# A nanobody against Glycomyces sigma-B

The target was RNA polymerase sigma-B factor from Glycomyces, possibly just one domain of it. Sigma factors direct bacterial RNA polymerase to promoters. The site was a mostly helical surface where acidic side chains bordered a hydrophobic patch.

Target sequence: MLVQHLPVPSTPTRADEFTPLLAQLQGLADGDPRAGLVREEVVIAAVPLLHHIAYRFTGRGLPQDQLLEIAAAALNAAVDRFTQARSGDFLAYAVPRIADELRRRCHTES

Starting nanobody: QVQLVESGGGLVQAGGSLRLSCAASGFTLSSALAYWYRQAPGKEREWVAAISGTSSLTRYADSVKGRFTISRDNAKNTVYLQMNSLKPEDTAVYYCNVMEYDGGTSYTSYWGQGTQVTVSA

Computed backbone of the complex, before any changes:
């Protein structure tokens, strides 16, 4: 299946998975305890992407599970900074920022 | 203290099925992300499946899609992995993992000890 091996930004279905979750998170008041649950669902929706990005950092002194933890935290930071006024493509915004944080952590902690 | 204990591994012929369990203690699974990982000899640990705290969303590695199903039973504080149509390349130690958001800047992981799955040709 050709689609199985394409990078996440090239599959429209994955972009569609984030839109309702981001809208749900945006609709919650500051400090709403449900925000944590929605953030966990964002992380789950992104797991194939996070794995793909983190794989590029394998062997740089951090184990895969720690790379995934760092990537998930970076994803949440990207969610917090993303606005509707940007390109409208959350993955295009988030992917470079996740990669940059992984690079930084590998450099600092290795 | 948090403990995750996997069980249900064993030896099975190709095409067979196994159901893995991950029982949690010292921690309530209903609000936490749960994962299955596996590690074959001489290879890096790889992600297999994920489930949200509400069970509303699941994800699978491409290599197991359509064959494996992750689920949870909050009453038993347990996560499951139903493995069908097993292949020899599924042979590995399977690990349960829970990722908990610290409310700030990071996640913390808890791991089980692993359970061996061996699939014979």
């Amino acid at each position: 299946m050709l689609v199985q091996h394409l990078p996440v930004p090239s599959t429209p279905t994955r972009a569609d998975e984030f839109t309702p979750l981001l809208a749900q998170l945006q609709g919650l008041a500051d400090g709403d305890p449900r925000a944590g649950l929605v953030r966990e669902e964002v992380v789950i929706a992104a797991v194939p992407l996070l794995h793909h990005i983190a794989y590029r950092f394998t062997g740089r002194g951090l184990p895969q599970d720690q790379l995934l933890e760092i990537a998930a935290a970076a994803l949440n930071a990207a969610v917090d900074r993303f606005t509707q006024a940007r390109s409208g493509d959350f993955l295009a915004y988030a992917v470079p920022r996740i990669a940059d944080e992984l690079r930084r952590r590998c450099h600092t902690e290795s | 203290q948090v403990q995750l204990v996997e069980s249900g591994g064993g030896l099975v012929q190709a095409g067979g099925s196994l159901r893995l369990s991950c029982a949690a203690s010292g921690f309530t699974l209903s609000s936490a992300l749960a994962y299955w990982y596996r590690q074959a000899p001489g290879k890096e640990r790889e992600w297999v499946a994920a489930i949200s705290g509400t069970s509303s969303l699941t994800r699978y590695a491409d290599s197991v899609k359509g064959r494996f199903t992750i689920s949870r039973d909050n009453a038993k504080n347990t996560v499951y992995l139903q493995m069908n149509s097993l292949k020899p390349e599924d042979t590995a130690v399977y690990y349960c993992n829970v990722m908990e958001y610290d409310g700030g800047t990071s996640y913390t992981s808890y791991w089980g000890q692993g359970t061996q799955v061996t699939v014979s040709a």

Residues are numbered sequentially along each chain, without an antibody numbering scheme. All structures and outcomes here were computed, and none was measured.

At the start, the nanobody's CDR1, CDR2 and framework covered target Glu40 to Pro48, with CDR2 also reaching Glu17. CDR3 and the framework after it lay along target Asp65 to Asn76. Each mutant was compared with the parent sequence, meaning the best design up to that point.

## The centre of the interface and its flanking loops

Binder Met99, in CDR3, grazed target Leu68 and Ala72 and was changed to Tyr. The mutant scored far below the parent sequence. It could not be placed reliably on the target, so its contacts were unknown, but a rigid ring may have been too bulky here.

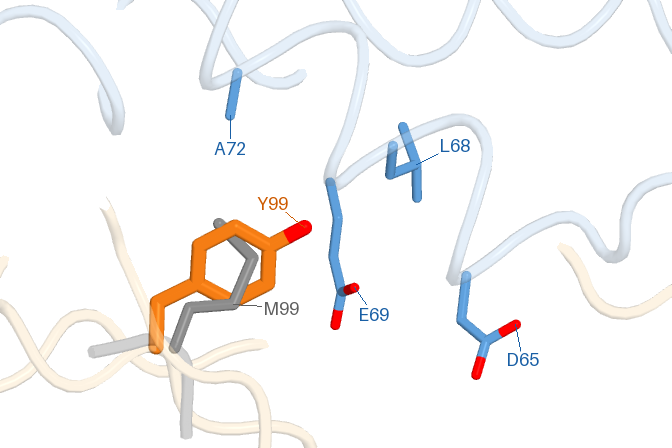
Met99 to Tyr near target Asp65, Leu68, Glu69 and Ala72, with the old side chain in gray, the new one in orange and target residues in blue. Here and below, any dashes link polar atoms that lie close in one sampled model; the discussion ignores those that don't recur across predictions.

Ala50 to Thr altered a CDR2 residue in light contact with target Ile44 and Val47. The predicted effect was negative, and the binding geometry became uncertain. A branched, polar side chain perhaps fitted poorly against this hydrophobic patch.

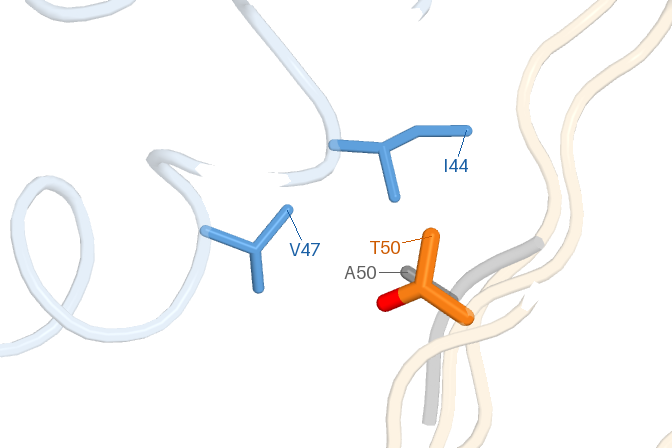
Ala50 to Thr beside target Ile44 and Val47.

One mutant combined Leu33 to Tyr, Thr54 to Ser and Ser106 to Arg. Binder Leu33 had packed against target Glu40, Val43 and Ile44, Thr54 had no lasting contact, and Ser106 had brushed Ala73. The mutant ranked about level with the parent sequence and was not kept. Tyr33 retained the leucine's partners, Ser54 hydrogen-bonded to Glu40, and Arg106 found no stable partner. Gains and losses may have cancelled.

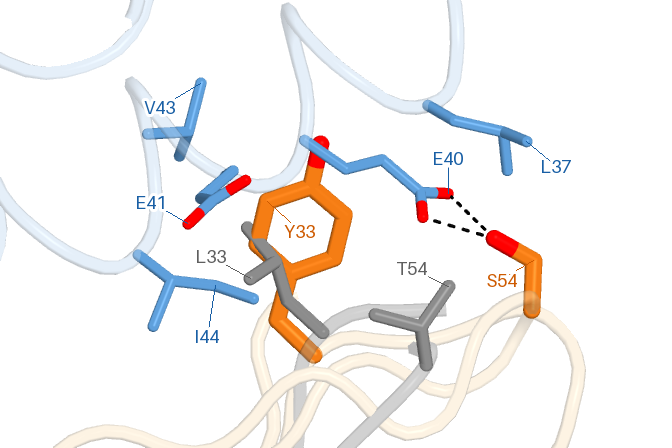
Leu33 to Tyr and Thr54 to Ser, with target Leu37, Glu40, Glu41, Val43 and Ile44.

Ser52 to Asp, Ser56 to Arg and Tyr101 to Phe were made together. Binder Ser52 had grazed target Ile44, Ser56 had hydrogen-bonded to Glu41, and Tyr101 had no persistent contact. The modelled interaction got much weaker, and no dependable arrangement emerged. Adding a carboxylate near the target's glutamates or losing the serine's bond could have hurt, but neither was isolated.

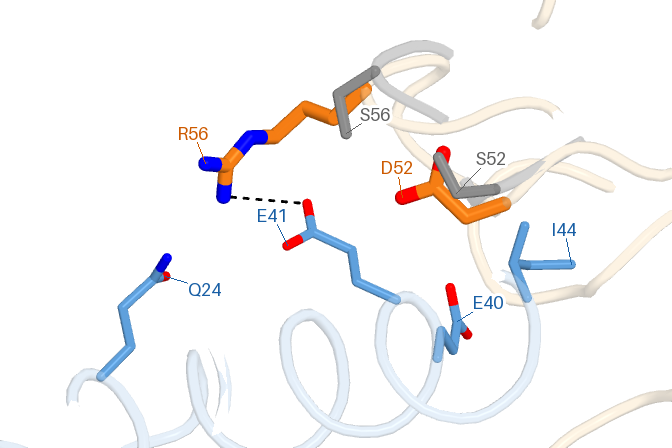
Ser52 to Asp and Ser56 to Arg, with target Gln24, Glu40, Glu41 and Ile44.

In CDR3, Tyr107 lay against target Glu69, Ala72 and Ala73 and hydrogen-bonded to Asn76. Replacing it with Leu gave a mutant that was inferior by the score. Its position on the target was unresolved, though leucine offers neither a flat ring to cover the alanines nor a hydroxyl for Asn76.

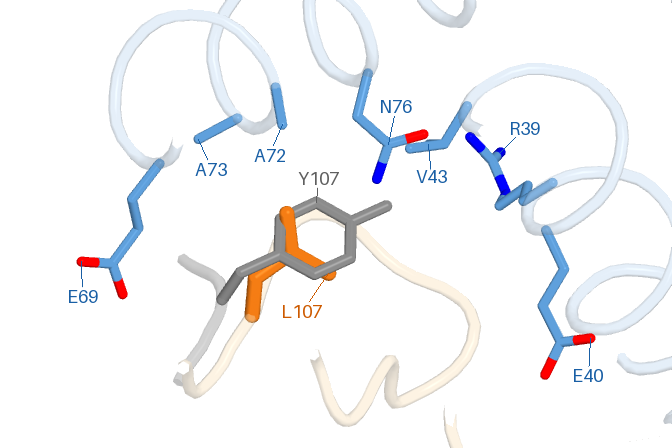
Tyr107 to Leu, with target residues including Glu69, Ala72, Ala73 and Asn76.

## Around target Glu40

Gly53 to Ser added a side chain at a CDR2 position with no steady contact. This mutant scored far above the parent sequence and replaced it. Ser53 hydrogen-bonded to target Glu40 through both backbone and side chain. A small hydroxyl group suits a nearby carboxylate, and serine may also have steadied the loop.

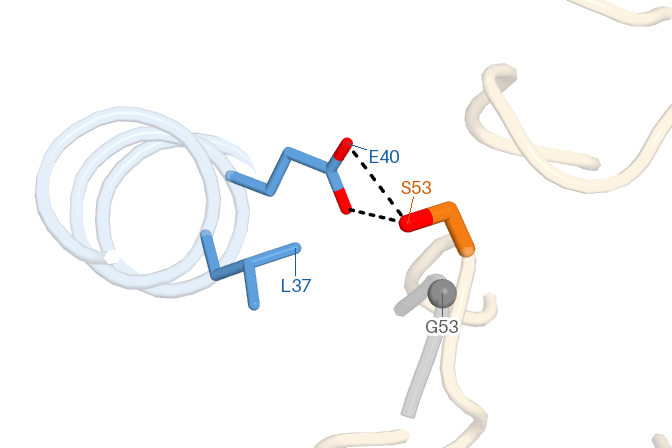
Gly53 to Ser near target Leu37 and Glu40.

Binder Leu33, which rested on target Glu40, Val43 and Ile44, was changed to Asp. The predicted effect was strongly negative. Asp33 lost the contact with Val43 and brought its negative charge close to Glu40. Repulsion and reduced hydrophobic cover were the likely causes, consistent with the earlier tolerance of a mutant carrying uncharged Tyr33.

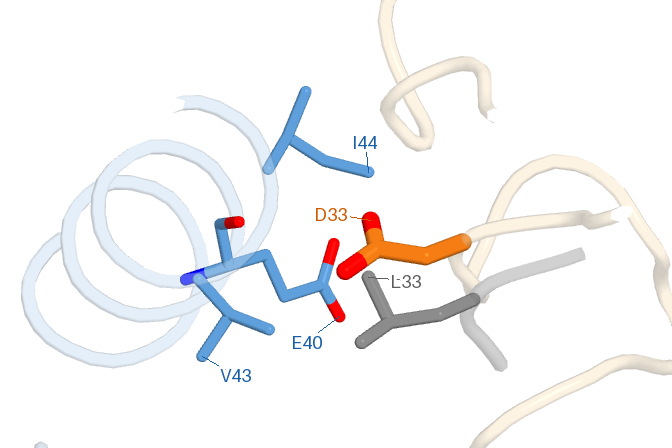
Leu33 to Asp against target Glu40, Val43 and Ile44.

Ser53 to Tyr replaced the binder's new hydrogen-bonding partner for target Glu40. The mutant ranked far worse. The ring leaned on Leu37 and Glu40, but the hydrogen bonds were gone. Tyrosine has a hydroxyl too, yet it probably sat too far from the backbone to do the serine's job.

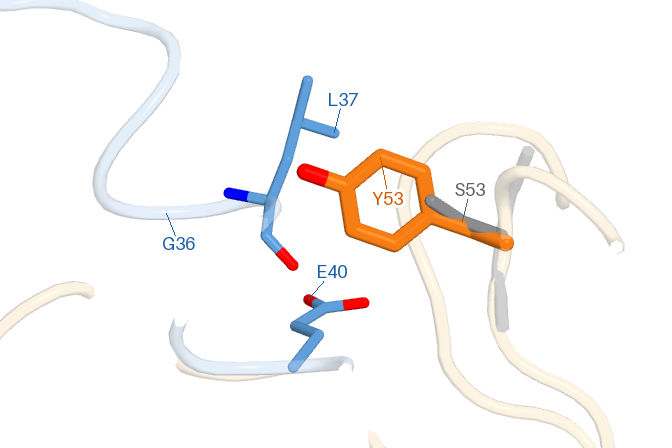
Ser53 to Tyr, with target Gly36, Leu37 and Glu40.

## The CDR3 edge

Binder Thr105, only marginally in contact with target Ala73, was changed to Tyr. The modelled interaction got stronger, and this mutant became the parent sequence. Tyr105 packed along Asn76, Ala77 and Asp80 and hydrogen-bonded to Asp80. Here the long aromatic side chain apparently reached helix surface that threonine could not.

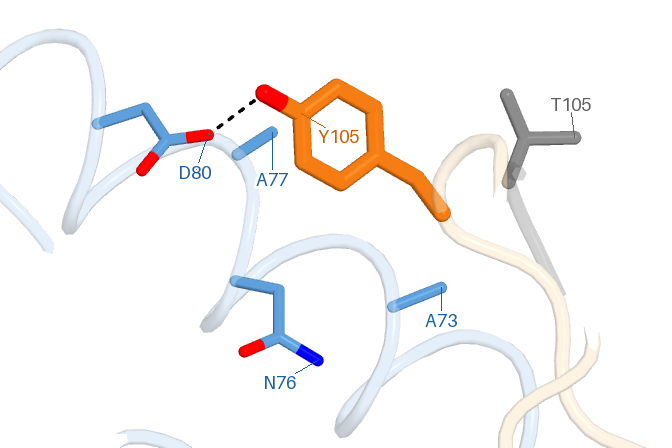
Thr105 to Tyr, with target Ala73, Asn76, Ala77 and Asp80.

## CDR1 and CDR2 along the Glu40 to Pro48 helix

Ala34 to Gly removed a methyl group from a CDR1 residue with no regular target contact. The score was essentially unchanged, and the parent sequence stayed. Gly34 did not engage the target either.

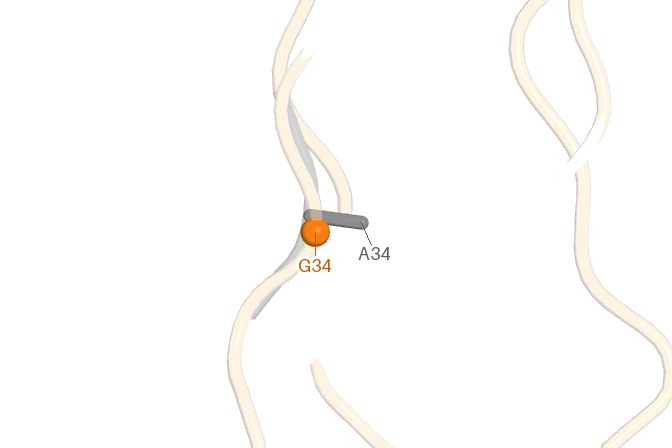
Ala34 to Gly, with no target residue close enough to be drawn.

In CDR2, Thr58 only skimmed target Ile44. With Leu in its place, the mutant was markedly inferior by the score. Leu58 touched Ile44 just as lightly, while the neighbouring binder Arg59 lost its packing on target Ala45. The direct contacts explained little, and the substitution may have disturbed the strand carrying Arg59.

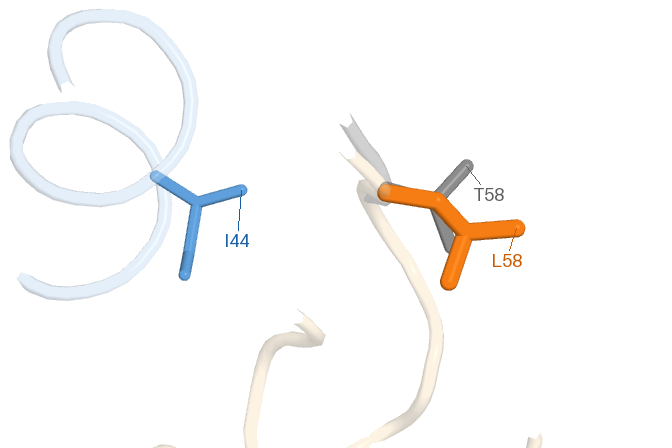
Thr58 to Leu near target Ile44.

Ser31 to Thr enlarged a CDR1 residue at the fringe of target Glu40. The predicted effect was negligible, and the mutant was set aside. Thr31 made the same faint contact, so the extra methyl group seemed to add nothing.

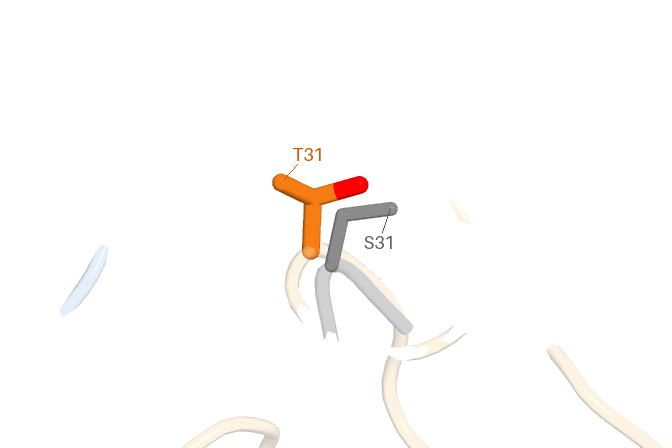
Ser31 to Thr, with no target residue near enough to be shown.

Ser31 to Thr and Ala34 to Gly were then combined with Leu57 to Ala. Binder Ser31 had grazed target Glu40, Ala34 had no steady partner, and Leu57 had packed against Glu41, Ile44 and Ala45. The mutant ranked better, and all three substitutions entered the parent sequence.

Contacts at positions 31 and 34 were unchanged. Ala57 still touched Glu41 and Ile44, and binder Arg59 gained a hydrogen bond to the backbone of target Ala45. Binder Tyr37 and Ala50 lost their packing on target Leu68 and Val47, respectively. Since the other two substitutions had each been neutral alone, Ala57 was the likeliest contributor, perhaps by making room for Arg59, although it was never tested by itself.

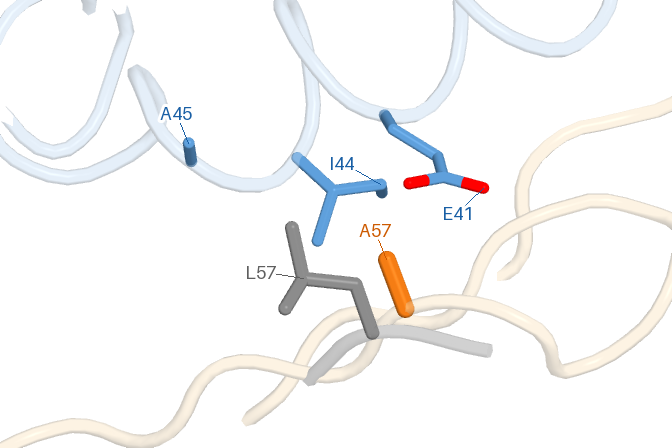
Leu57 to Ala, with target Glu41, Ile44 and Ala45.

Ala32 to Lys, Leu33 to Tyr and Ala57 to Arg came as a group. Binder Ala32 had no lasting contact, Leu33 had covered target Glu40, Val43 and Ile44, and Ala57 had touched Glu41 and Ile44. The mutant scored well below the parent sequence.

Lys32 brushed Glu40, Tyr33 kept the same partners, and Arg57 formed salt bridges with Glu17 and Glu41 while packing on Ile44 and Ala45. However, binder Arg59 lost its hold on target Ala45, and binder Ser109 stopped packing on target Glu69. New contacts elsewhere, including framework ones with target Thr58 and Gln64, suggested that the nanobody had shifted. No single substitution could be blamed, but extra salt bridges did not ensure a better prediction.

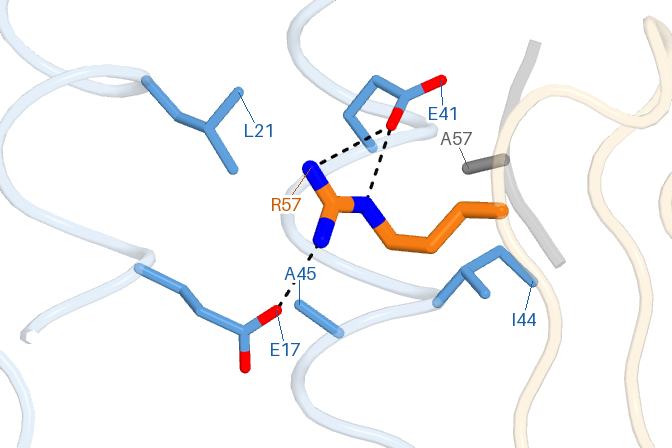
Ala57 to Arg, with target Glu17, Leu21, Glu41, Ile44 and Ala45.

## Side chains across all three loops

Tyr35 to Arg, Ile51 to Asn and Tyr101 to Trp altered one residue in each CDR. All had been in light contact with the target: Tyr35 with Val43 and Val47, Ile51 with Ile44, and Tyr101 with Asn76. The modelled interaction weakened sharply. Arg35 had no steady partner, Asn51 still grazed Ile44, and Trp101 packed against target Arg39 and Asn76. A charge beside the valines or a polar residue at the usually buried position 51 may have been responsible.

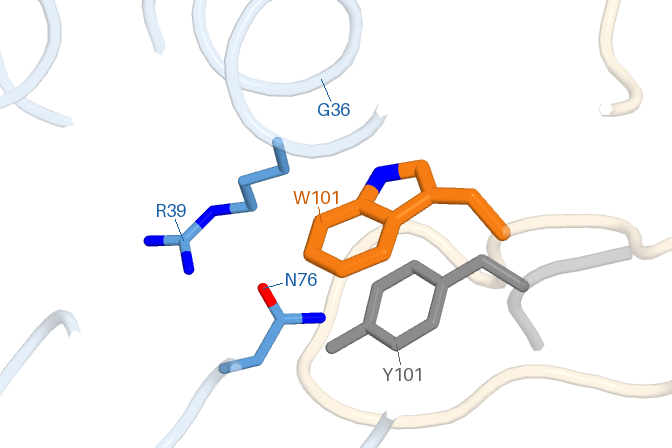
Tyr101 to Trp, with target Gly36, Arg39 and Asn76.

Binder Ser56, hydrogen-bonded to target Glu41, was changed to Gly. The mutant ranked worse. Gly56 made no lasting contact, and binder Arg59 no longer packed on target Ala45. The hydroxyl had probably helped to anchor CDR2.

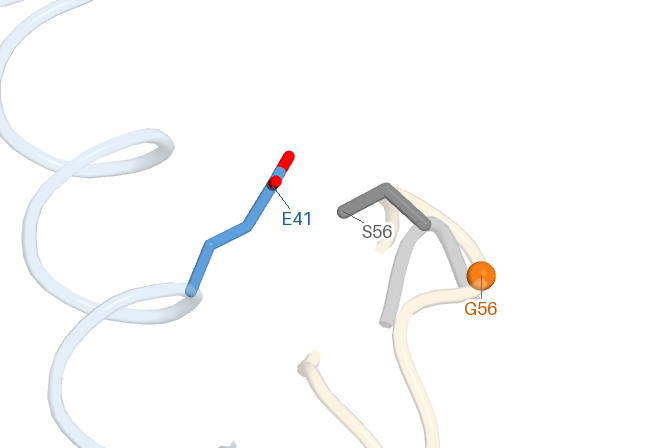
Ser56 to Gly beside target Glu41.

Arg59 to Met replaced a binder residue that formed a salt bridge with target Glu17, hydrogen-bonded to the Ala45 backbone and packed on Ile44, Ala45 and Pro48. The mutant scored about the same, so arginine stayed. Met59 preserved the packing without the polar bonds. This suggested that the long aliphatic chain mattered more than the charge, and that the backbone bond alone was unlikely to explain the earlier gain with Ala57.

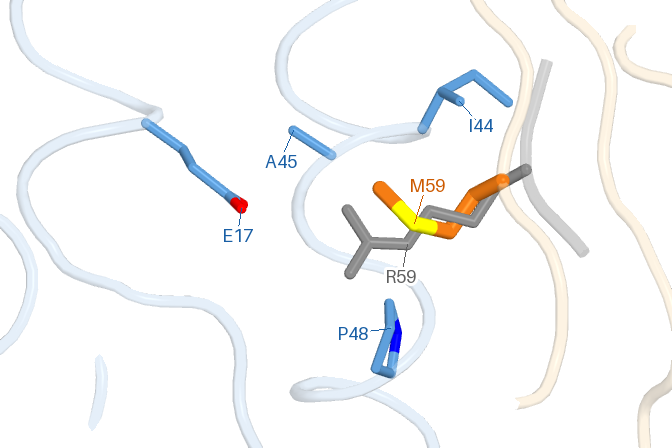
Arg59 to Met, with target Glu17, Ile44, Ala45 and Pro48.

Ser55 to Gly, Ala57 to Val and Tyr105 to Ser were introduced together. Binder Ser55 had no stable contact, Ala57 had rested on target Glu41 and Ile44, and Tyr105 had engaged Asn76, Ala77 and Asp80. The predicted effect was large and negative. Gly55 remained free and Val57 kept the alanine's partners, but Ser105 merely brushed Ala73. Binder Ser56 and Arg59 also lost their hydrogen bonds to target Glu41 and Ala45. Removing the tyrosine probably contributed, as may the disturbance of CDR2.

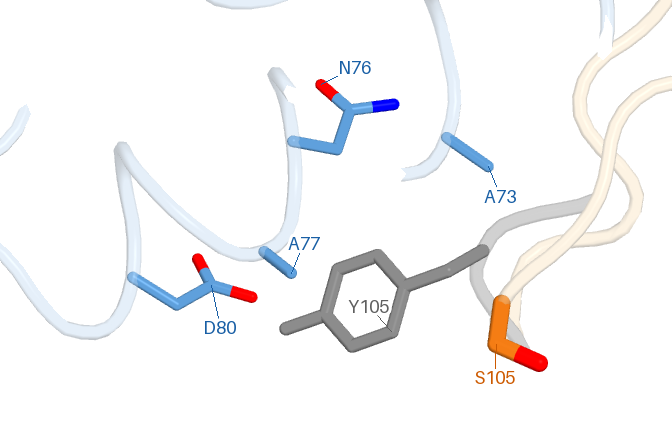
Tyr105 to Ser, with target Ala73, Asn76, Ala77 and Asp80.

## The whole interface

The best design carried Ser31 to Thr, Ala34 to Gly, Gly53 to Ser, Leu57 to Ala and Thr105 to Tyr. It ranked far better than the starting nanobody, and its interface was predicted with confidence.

Final nanobody: QVQLVESGGGLVQAGGSLRLSCAASGFTLSTALGYWYRQAPGKEREWVAAISSTSSATRYADSVKGRFTISRDNAKNTVYLQMNSLKPEDTAVYYCNVMEYDGGYSYTSYWGQGTQVTVSA

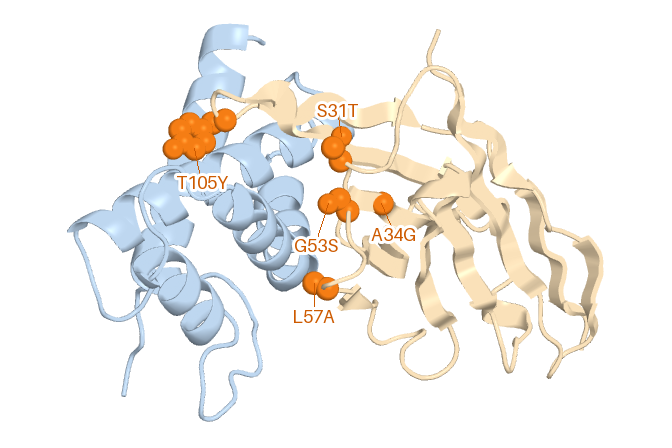
The final complex, with the target in pale blue, the binder in pale orange and side chains that differ from the start as orange spheres.

Around target Glu40 and Glu41, the predictions favored small hydroxyl side chains at binder positions 53 and 56. The adjoining hydrophobic patch suited leucine at 33, a long chain at 59, charged or not, and probably a small residue at 57. Along target Glu69 to Asp80, they favored tyrosines at 105 and 107, each combining ring packing with a hydrogen bond.

Several residues that were never varied completed the modelled interface. Binder Tyr37 hydrogen-bonded to target His51, Trp47 covered Val47, Pro48 and His51, Arg45 and Trp111 engaged Asp65, and Ser109 bonded to Glu69.

The predictions disfavored a negative charge at binder position 33, a large ring at 53 or 99, threonine at 50 and leucine at 58. Mutants that added arginines never improved on the parent sequence, despite the acidic site, though all carried other substitutions. Overall, the models favored neutral hydrogen-bond donors sized to reach the target's carboxylates, with the hydrophobic packing between them left intact.